# Designing a nanobody against a HAD family hydrolase

The target is a HAD family hydrolase: MTYKTVLFDMDGTLLDSLSDMHDAVNHILAENGWEARSREEIRAFVGNGARKLMERAIPETLAPQRFEAVLADYKDWYQAHNCVKTQPYPGISHVLAELEARGVKTAVVSNKPEATTKALAARFFPGMLALGQREGVEPKPSPALVTQALAELGADAAEAVYVGDSEVDVATAWNAGLPMIGVSWGFRGREGLAEAGAEVIVDTAGELLERLLEA

The starting nanobody, numbered sequentially like the target: EVQLVESGGGLVRAGGSLRLSCAASLRPSDDRYIYLGWFRQDPGKEREFVAAIRWDGDSTSYPDSVKGRFTISKDNARNAVYLQMNNLKPEDTAVYYCAVWIFPVKTGDYTQYWGQGTQVTVSS

Modelled complex:
Amino acid sequence: MTYKTVLFDMDGTLLDSLSDMHDAVNHILAENGWEARSREEIRAFVGNGARKLMERAIPETLAPQRFEAVLADYKDWYQAHNCVKTQPYPGISHVLAELEARGVKTAVVSNKPEATTKALAARFFPGMLALGQREGVEPKPSPALVTQALAELGADAAEAVYVGDSEVDVATAWNAGLPMIGVSWGFRGREGLAEAGAEVIVDTAGELLERLLEA
Amino acid sequence: EVQLVESGGGLVRAGGSLRLSCAASLRPSDDRYIYLGWFRQDPGKEREFVAAIRWDGDSTSYPDSVKGRFTISKDNARNAVYLQMNNLKPEDTAVYYCAVWIFPVKTGDYTQYWGQGTQVTVSS
């Protein structure tokens, strides 16, 4: 079966964004006198949105008002510094160009705040529909963002596939009733994806393209 | 904490069938997505996903290697999940593990629990 629509996670799938998030979290931690987190710790903390990332990164429980101020500082800083080191993974631009040439519809669905998601998509993938976290829409693993993306694309779920790099992506695809392709170059790796129940795992963008174009 | 107990493994000839059962100590909850399912593993190899079913729904998932041959089902009243395995092949030989995936809606802390496993051996 040839897919006519591909939905992508952004962080760890299309964009190698960990370094900028790592720098932003540690900037905020330093401003508050807290010890830096390792790259590996931040990699484990991402995937459930900025609030959860900061809840995991901060070494103590804060009063709610102070937590909200720290979270706002992180969001402001990261919004200004989201593209210092961030780039697409090798081969991703080619995958997207080949899909476009074949008339395959594509969109980004991410738990990253929507303004940032759309800005990064406009920079690296101009013209691609991008949906992110916003008030009134339940985040992944809820299928809400996937359902909205399919509707805006005018796409049939029966001809769509979901591509992501984490357990949240596996659950999102299950909740949306879509097949899922896991990419091992992202935040959880091949082992993490296999343990989460990913049916198909690819190691390179070339392999991803082959799987997306299979009849 | 979730406890998982598998049963139903054994020796079977190629082309035969087996039915695995998993008893799960689950509690209903509105604040999480819960899936039950099966993995399998040969010694020295990575665990392979086999099947999953949504506990509070009917959605199922299978890899191509077992699609059409294996069927997962559940009995919520008995807190049990079953794997019907038909047209078995020697390549299906493995230890089969029952698993639970728990995705809390609000906290986001993913948790996974595993059973001790049951051996399935498919002879030529």
């Amino acid at each position: 079966m040839t897919y006519k629509t591909v939905l992508f996670d952004m962080d760890g799938t299309l964009l190698d964004s960990l370094s900028d998030m790592h720098d932003a979290v540690n900037h905020i931690l330093a401003e508050n006198g807290w010890e830096a987190r390792s790259r590996e710790e931040i990699r484990a903390f991402v995937g459930n949105g900025a609030r959860k990332l900061m809840e995991r990164a901060i070494p103590e429980t804060l009063a709610p008002q102070r937590f909200e101020a720290v979270l706002a500082d992180y969001k402001d800083w990261y919004q200004a510094h989201n593209c210092v080191k961030t780039q697409p993974y090798p081969g991703i631009s080619h995958v997207l160009a080949e899909l476009e040439a074949r008339g395959v519809k594509t969109a980004v669905v991410s738990n990253k705040p929507e303004a940032t998601t759309k800005a990064l998509a406009a920079r690296f993938f101009p013209g691609m529909l991008a949906l992110g976290q916003r008030e009134g829409v339940e985040p992944k693993p809820s299928p809400a963002l996937v359902t909205q993306a399919l509707a805006e694309l005018g796409a049939d779920a029966a001809e769509a596939v979901y591509v992501g790099d984490s357990e949240v992506d596996v659950a999102t695809a299950w909740n949306a009733g879509l097949p899922m392709i896991g990419v091992s170059w992202g935040f959880r790796g091949r082992e993490g994806l296999a343990e989460a129940g990913a049916e198909v795992i690819v190691d390179t963008a070339g392999e991803l393209l082959e799987r997306l174009l299979e009849a | 904490e979730v406890q998982l107990v598998e049963s139903g493994g054994g020796l079977v000839r190629a082309g035969g069938s087996l039915r695995l059962s998993c008893a799960a100590s689950l509690r209903p909850s509105d604040d999480r997505y819960i899936y039950l399912g099966w993995f399998r593993q040969d010694p020295g190899k990575e665990r392979e996903f086999v099947a999953a079913i949504r506990w509070d729904g009917d959605s199922t998932s299978y890899p191509d290697s077992v699609k059409g041959r294996f069927t997962i089902s559940k009995d919520n009243a008995r807190n049990a999940v079953y794997l019907q395995m038909n047209n078995l092949k020697p390549e299906d030989t493995a230890v089969y593990y029952c698993a639970v995936w728990i995705f809390p809606v609000k906290t986001g802390d993913y948790t996974q629990y595993w059973g001790q496993g049951t051996q399935v051996t498919v002879s030529s």

Every structure and effect described here is a model's prediction, and none comes from a binding experiment.

## CDR2 and the tip of CDR3

What happens with phenylalanine in place of the binder's Ser59 and glutamate in place of Asp109? Predicted binding is greatly improved, and both changes carry forward. Ser59 only grazes the target's Trp174, whereas the phenyl ring lies against Trp174 and Gly177, plausibly burying more surface. Glu109 keeps the aspartate's salt bridge to the target's Arg56 but loses Lys52 in this model. Since the changes arrive together, neither can be credited alone.

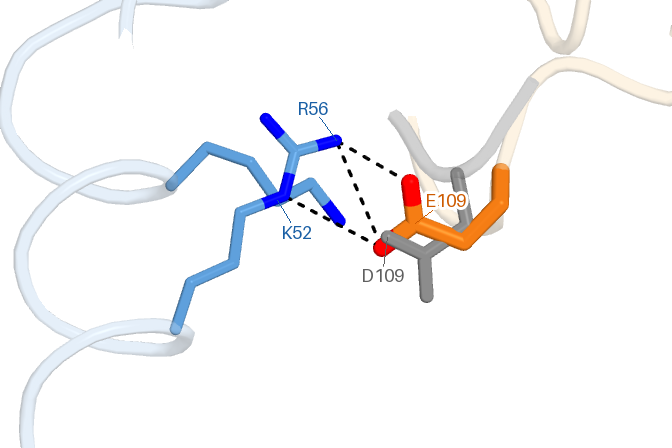
Glutamate in place of Asp109 near Lys52 and Arg56, with the old side chain gray, the new one orange and target residues blue. Here and below, any dashes link polar atoms that lie close in one sampled model; the discussion ignores those that don't recur across predictions.

## CDR1 and the charged contact in CDR3

How does isoleucine do in place of Tyr35, in CDR1? It underperforms the best design so far in silico. Tyrosine rests against the target's Trp174 and hydrogen-bonds to Asn175 and to the backbone of both residues. Isoleucine still touches Trp174 but has no polar group, so the missing hydrogen bonds are a likely cause.

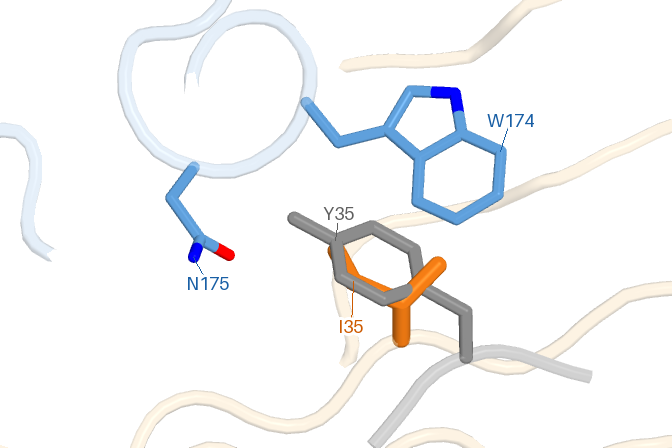
Isoleucine in place of Tyr35, with the target's Trp174 and Asn175.

What about tyrosine in place of Glu109? This is predicted to destabilize the complex severely, and the model cannot place the binder reliably. Glutamate pairs with the target's Arg56, and a neutral ring probably cannot replace that attraction between opposite charges.

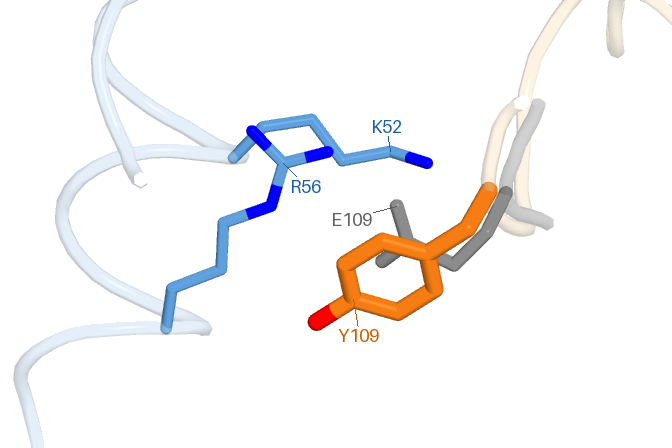
Tyrosine in place of Glu109, with the target's Lys52 and Arg56.

How does lysine fare in place of Tyr35? Predicted binding is sharply reduced, with no dependable pose to inspect. Lysine can donate hydrogen bonds, but it is flexible and charged, which may suit the space beside the target's Trp174 and Asn175 poorly compared with a flat ring.

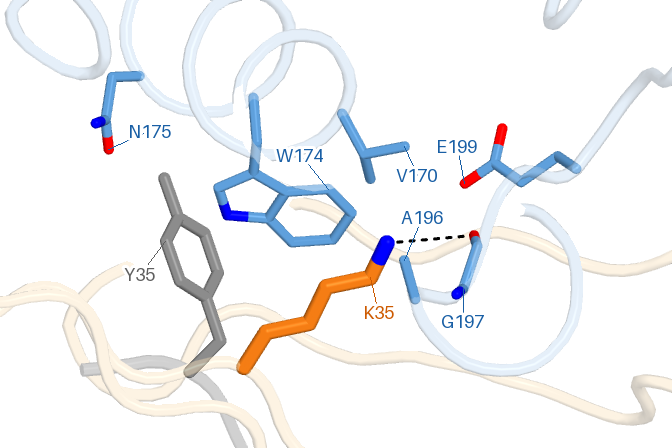
Lysine in place of Tyr35, with target residues including Trp174 and Asn175.

## Around the target's Asn175

What does leucine do in place of Arg54, in CDR2? The design underperforms by a wide margin in silico, and its docking becomes uncertain. Arg54 only brushes the target's Asn175 in the best design so far, so its contacts do not explain a loss this large.

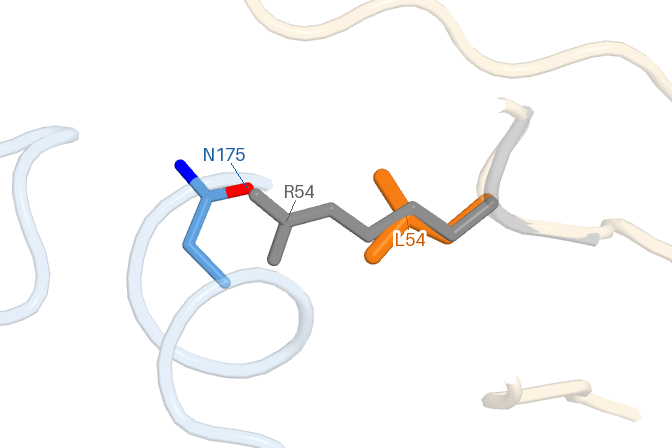
Leucine in place of Arg54 near the target's Asn175, with the variant laid onto the earlier design's pose.

And histidine in place of Tyr33, in CDR1? Predicted binding is much reduced, and no trustworthy arrangement emerges. Tyr33 lies against the target's Ser142 and Asn175. The smaller, more polar histidine may be unable to cover that surface.

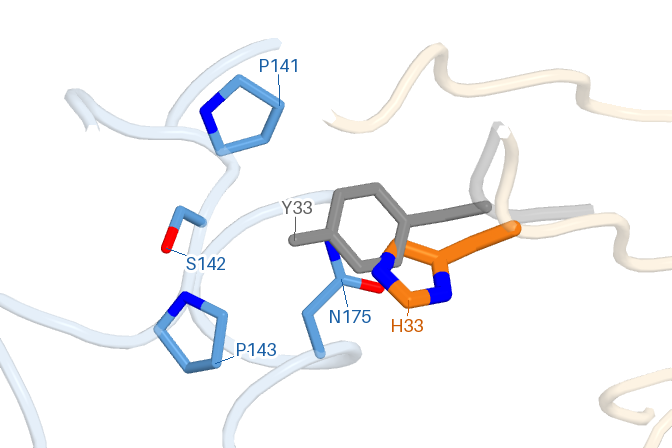
Histidine in place of Tyr33, with the target's Pro141, Ser142, Pro143 and Asn175.

What follows from histidine in place of Tyr35 together with lysine in place of Arg54? Predicted binding is essentially unchanged, and the best design so far stays as it is. His35 keeps the contact with the target's Trp174 and the hydrogen bond to Asn175, though not tyrosine's bonds to the backbone. Lys54 hydrogen-bonds to the backbone of Asn175. A tie could mean that both changes are neutral or that they offset each other.

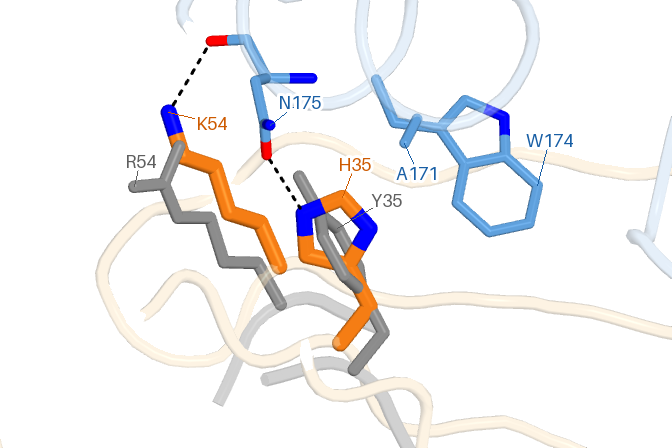
Histidine in place of Tyr35 and lysine in place of Arg54, with the target's Ala171, Trp174 and Asn175.

What does histidine in place of Tyr35 do alone? It is predicted to stabilize the complex, and it joins the best design so far. His35 touches the target's Ala171 as well as Trp174, and hydrogen-bonds to Asn175. Nearby, the binder's Tyr33 reaches Pro143, Phe59 reaches Leu178, and Arg54 bonds to the backbone of Asn175.

Taken with isoleucine and lysine, this suggests that position 35 suits a ring that can hydrogen-bond, with the more compact ring perhaps letting its neighbors settle closer. It also implies that lysine at 54 cancels the gain in the paired design.

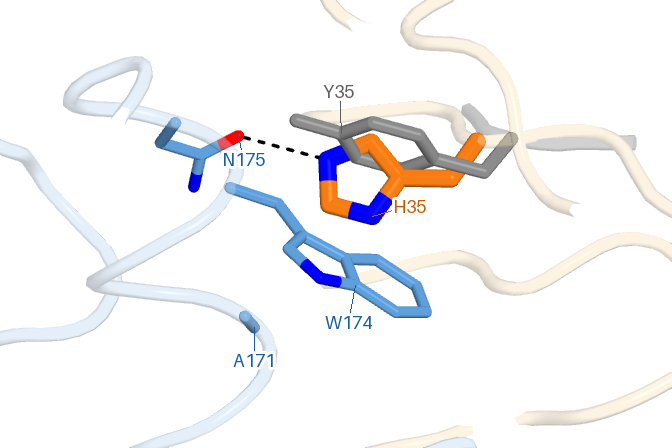
Histidine in place of Tyr35, with the target's Ala171, Trp174 and Asn175.

## The CDR3 backbone and the surface around Trp174

What is the effect of alanine in place of Gly108, in CDR3? Predicted binding is greatly reduced. The backbone hydrogen bond to the target's Asn48 survives, and alanine even adds contact with that residue, so the contacts do not account for the result. One possibility is that the loop needs a backbone shape that glycine adopts more easily.

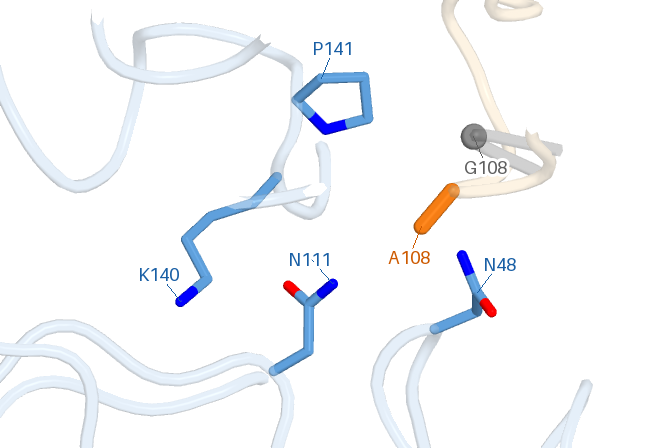
Alanine in place of Gly108, with the target's Asn48, Asn111, Lys140 and Pro141.

How about lysine in place of Ser61 along with tyrosine in place of Phe103? The pair is predicted to destabilize the complex strongly, leaving the binder's position unresolved. Ser61 sits against the target's Trp174 and hydrogen-bonds to Glu199, while Phe103 touches Pro141 and Ala171. Lysine might seem a natural partner for Glu199, but it could be too long for this spot. Tyrosine's hydroxyl could also be unwelcome on a nonpolar patch. Either change, or both, may be responsible.

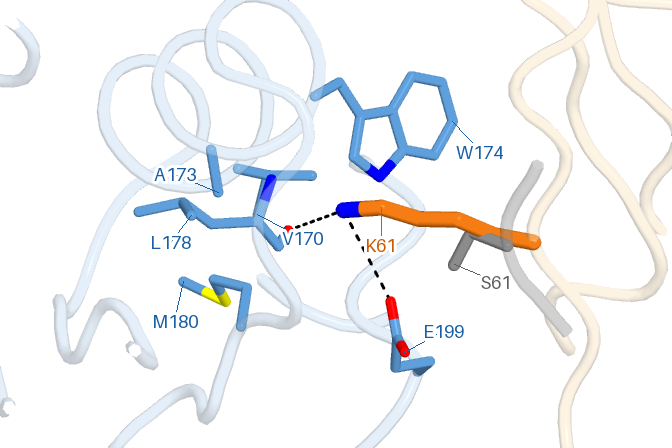
Lysine in place of Ser61, with target residues including Trp174 and Glu199.

What comes of valine in place of Phe59? In silico it underperforms badly and yields no reliable complex. The phenyl ring spans the target's Trp174, Gly177 and Leu178, a stretch that short, branched valine probably cannot cover.

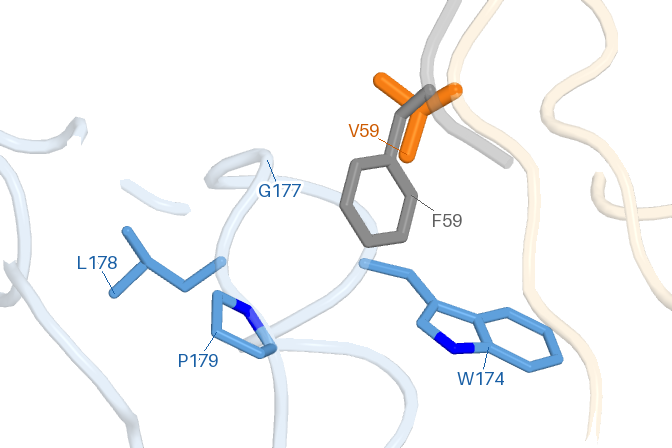
Valine in place of Phe59, with the target's Trp174, Gly177, Leu178 and Pro179.

And leucine in place of Phe59? Predicted binding is again heavily reduced, with the pose in doubt. Leucine is larger than valine and also hydrophobic, so nonpolar character alone seems insufficient. The broad, flat face of phenylalanine is probably what suits the target's Trp174 and its neighbors.

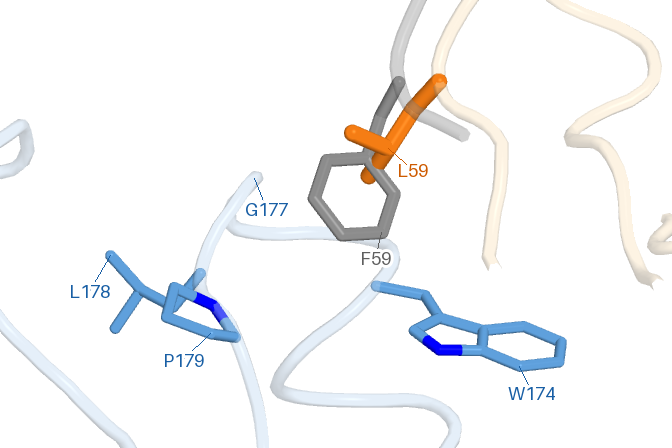
Leucine in place of Phe59, with the target's Trp174, Gly177, Leu178 and Pro179.

## Along CDR3

What happens with methionine in place of Ala52, in CDR2, and tryptophan in place of Glu109? Together they are predicted to destabilize the complex substantially. Met52 touches the target's Trp174 just as alanine does, gaining no new partner. In the best design so far, Glu109 forms salt bridges with the target's Lys52 and Arg56, whereas tryptophan merely leans on Arg56. Losing the charge fits the earlier tyrosine result, although methionine's bulk may contribute too.

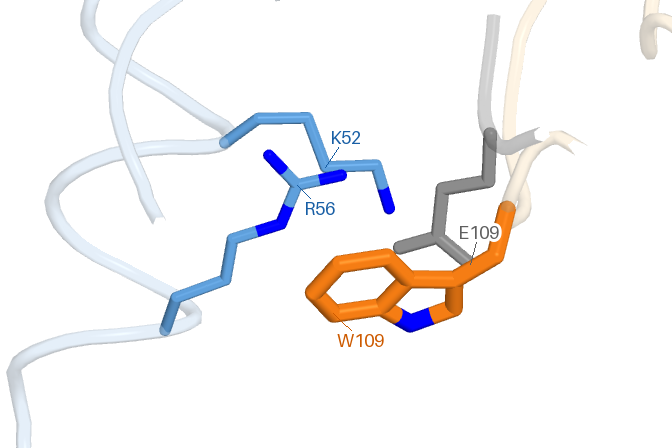
Tryptophan in place of Glu109, with the target's Lys52 and Arg56.

How does methionine fare in place of Tyr110? It outperforms the best design so far in silico and is kept. Tyr110 touches the target's Glu167 and hydrogen-bonds to the backbone of Glu195. Methionine retains only the Glu167 contact, while the binder's Glu109 gains closer contact with Arg56. A flexible side chain may let the loop seat better, though the contacts alone do not settle why.

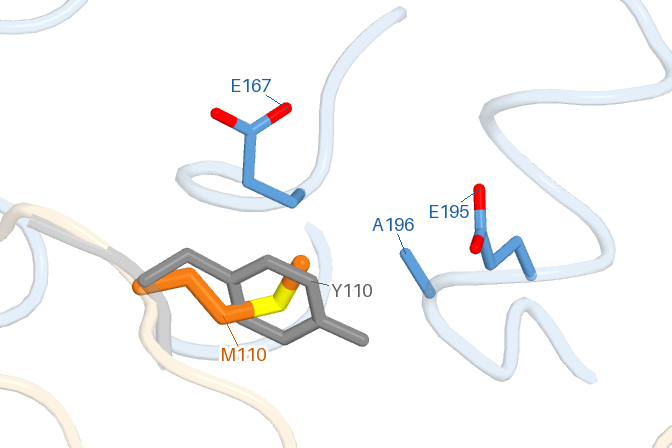
Methionine in place of Tyr110, with the target's Glu167, Glu195 and Ala196.

What about tyrosine in place of Val105 combined with asparagine in place of Gln112? Predicted binding is reduced by a large margin. Val105 skims the target's Glu138, and tyrosine finds no lasting partner. Gln112 hydrogen-bonds to the backbone of the target's Glu195, which the shorter asparagine hardly reaches, although the binder's Trp101 picks up a bond there. The shortened reach may matter, but its effect cannot be separated from that of tyrosine.

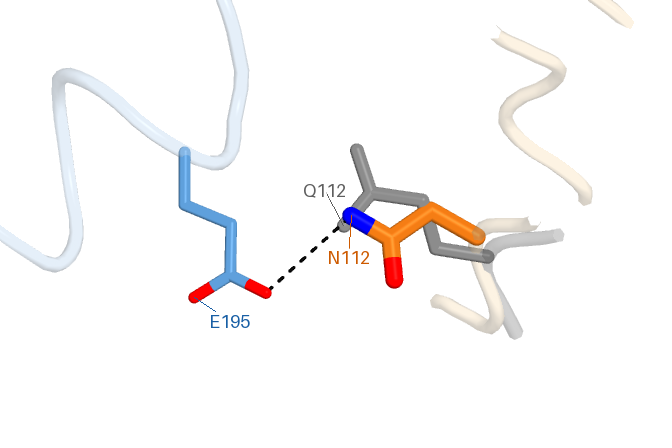
Asparagine in place of Gln112, with the target's Glu195.

What results from phenylalanine in place of Trp101 with asparagine in place of Gly108? The combination underperforms severely in silico. Trp101 touches the target's Trp174 and Ala196 and hydrogen-bonds to the Ala196 backbone. Phenylalanine, lacking the ring NH, keeps only Trp174. Asn108 adds contact and hydrogen bonding with the target's Asn48, but the alanine design has already shown that extra contact there need not help. Both changes are plausible causes.

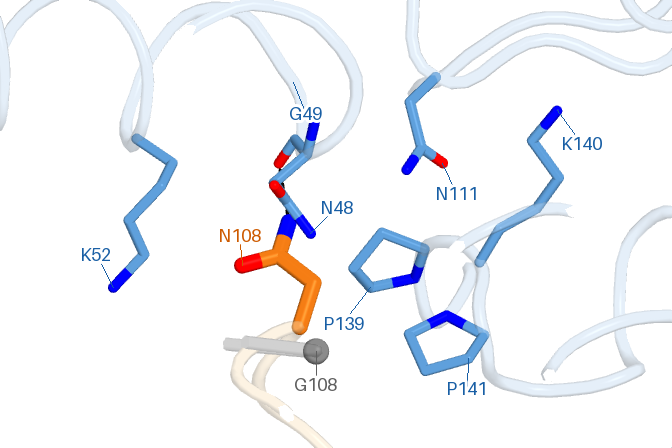
Asparagine in place of Gly108, with target residues including Asn48, Lys52 and Lys140.

## The resulting interface

The best design overall carries His35, Phe59, Glu109 and Met110. Its predicted binding is greatly improved over the start, and its interface is modelled with confidence.

Its sequence is: EVQLVESGGGLVRAGGSLRLSCAASLRPSDDRYIHLGWFRQDPGKEREFVAAIRWDGDFTSYPDSVKGRFTISKDNARNAVYLQMNNLKPEDTAVYYCAVWIFPVKTGEMTQYWGQGTQVTVSS

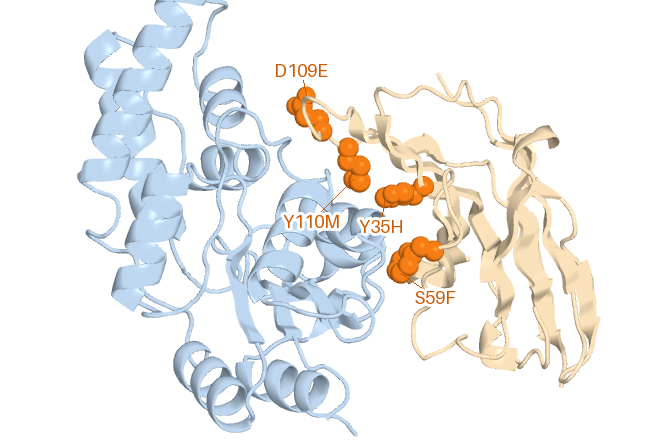
The whole final complex, with the target pale blue, the binder pale orange and the side chains that differ from the start as orange spheres.

The predictions favor a binder that surrounds the target's Trp174, here with His35, Phe49, Ala52, Phe59, Ser61 and Trp101. Position 59 does best with a flat aromatic ring, and position 35 with a compact ring that hydrogen-bonds to Asn175. Tyr33 and Arg54 complete that side and outperform the replacements tried.

In CDR3, the predictions favor an acidic residue at 109 facing the target's Lys52 and Arg56, glycine at 108 beside Asn48, and methionine over tyrosine at 110 against Glu167. Ala52, Ser61, Trp101, Phe103, Val105 and Gln112 also seem worth keeping, though they are changed only in pairs.

The predictions disfavor valine or leucine at 59, isoleucine or lysine at 35, a neutral ring at 109, and added bulk at 108, even when it creates new contacts.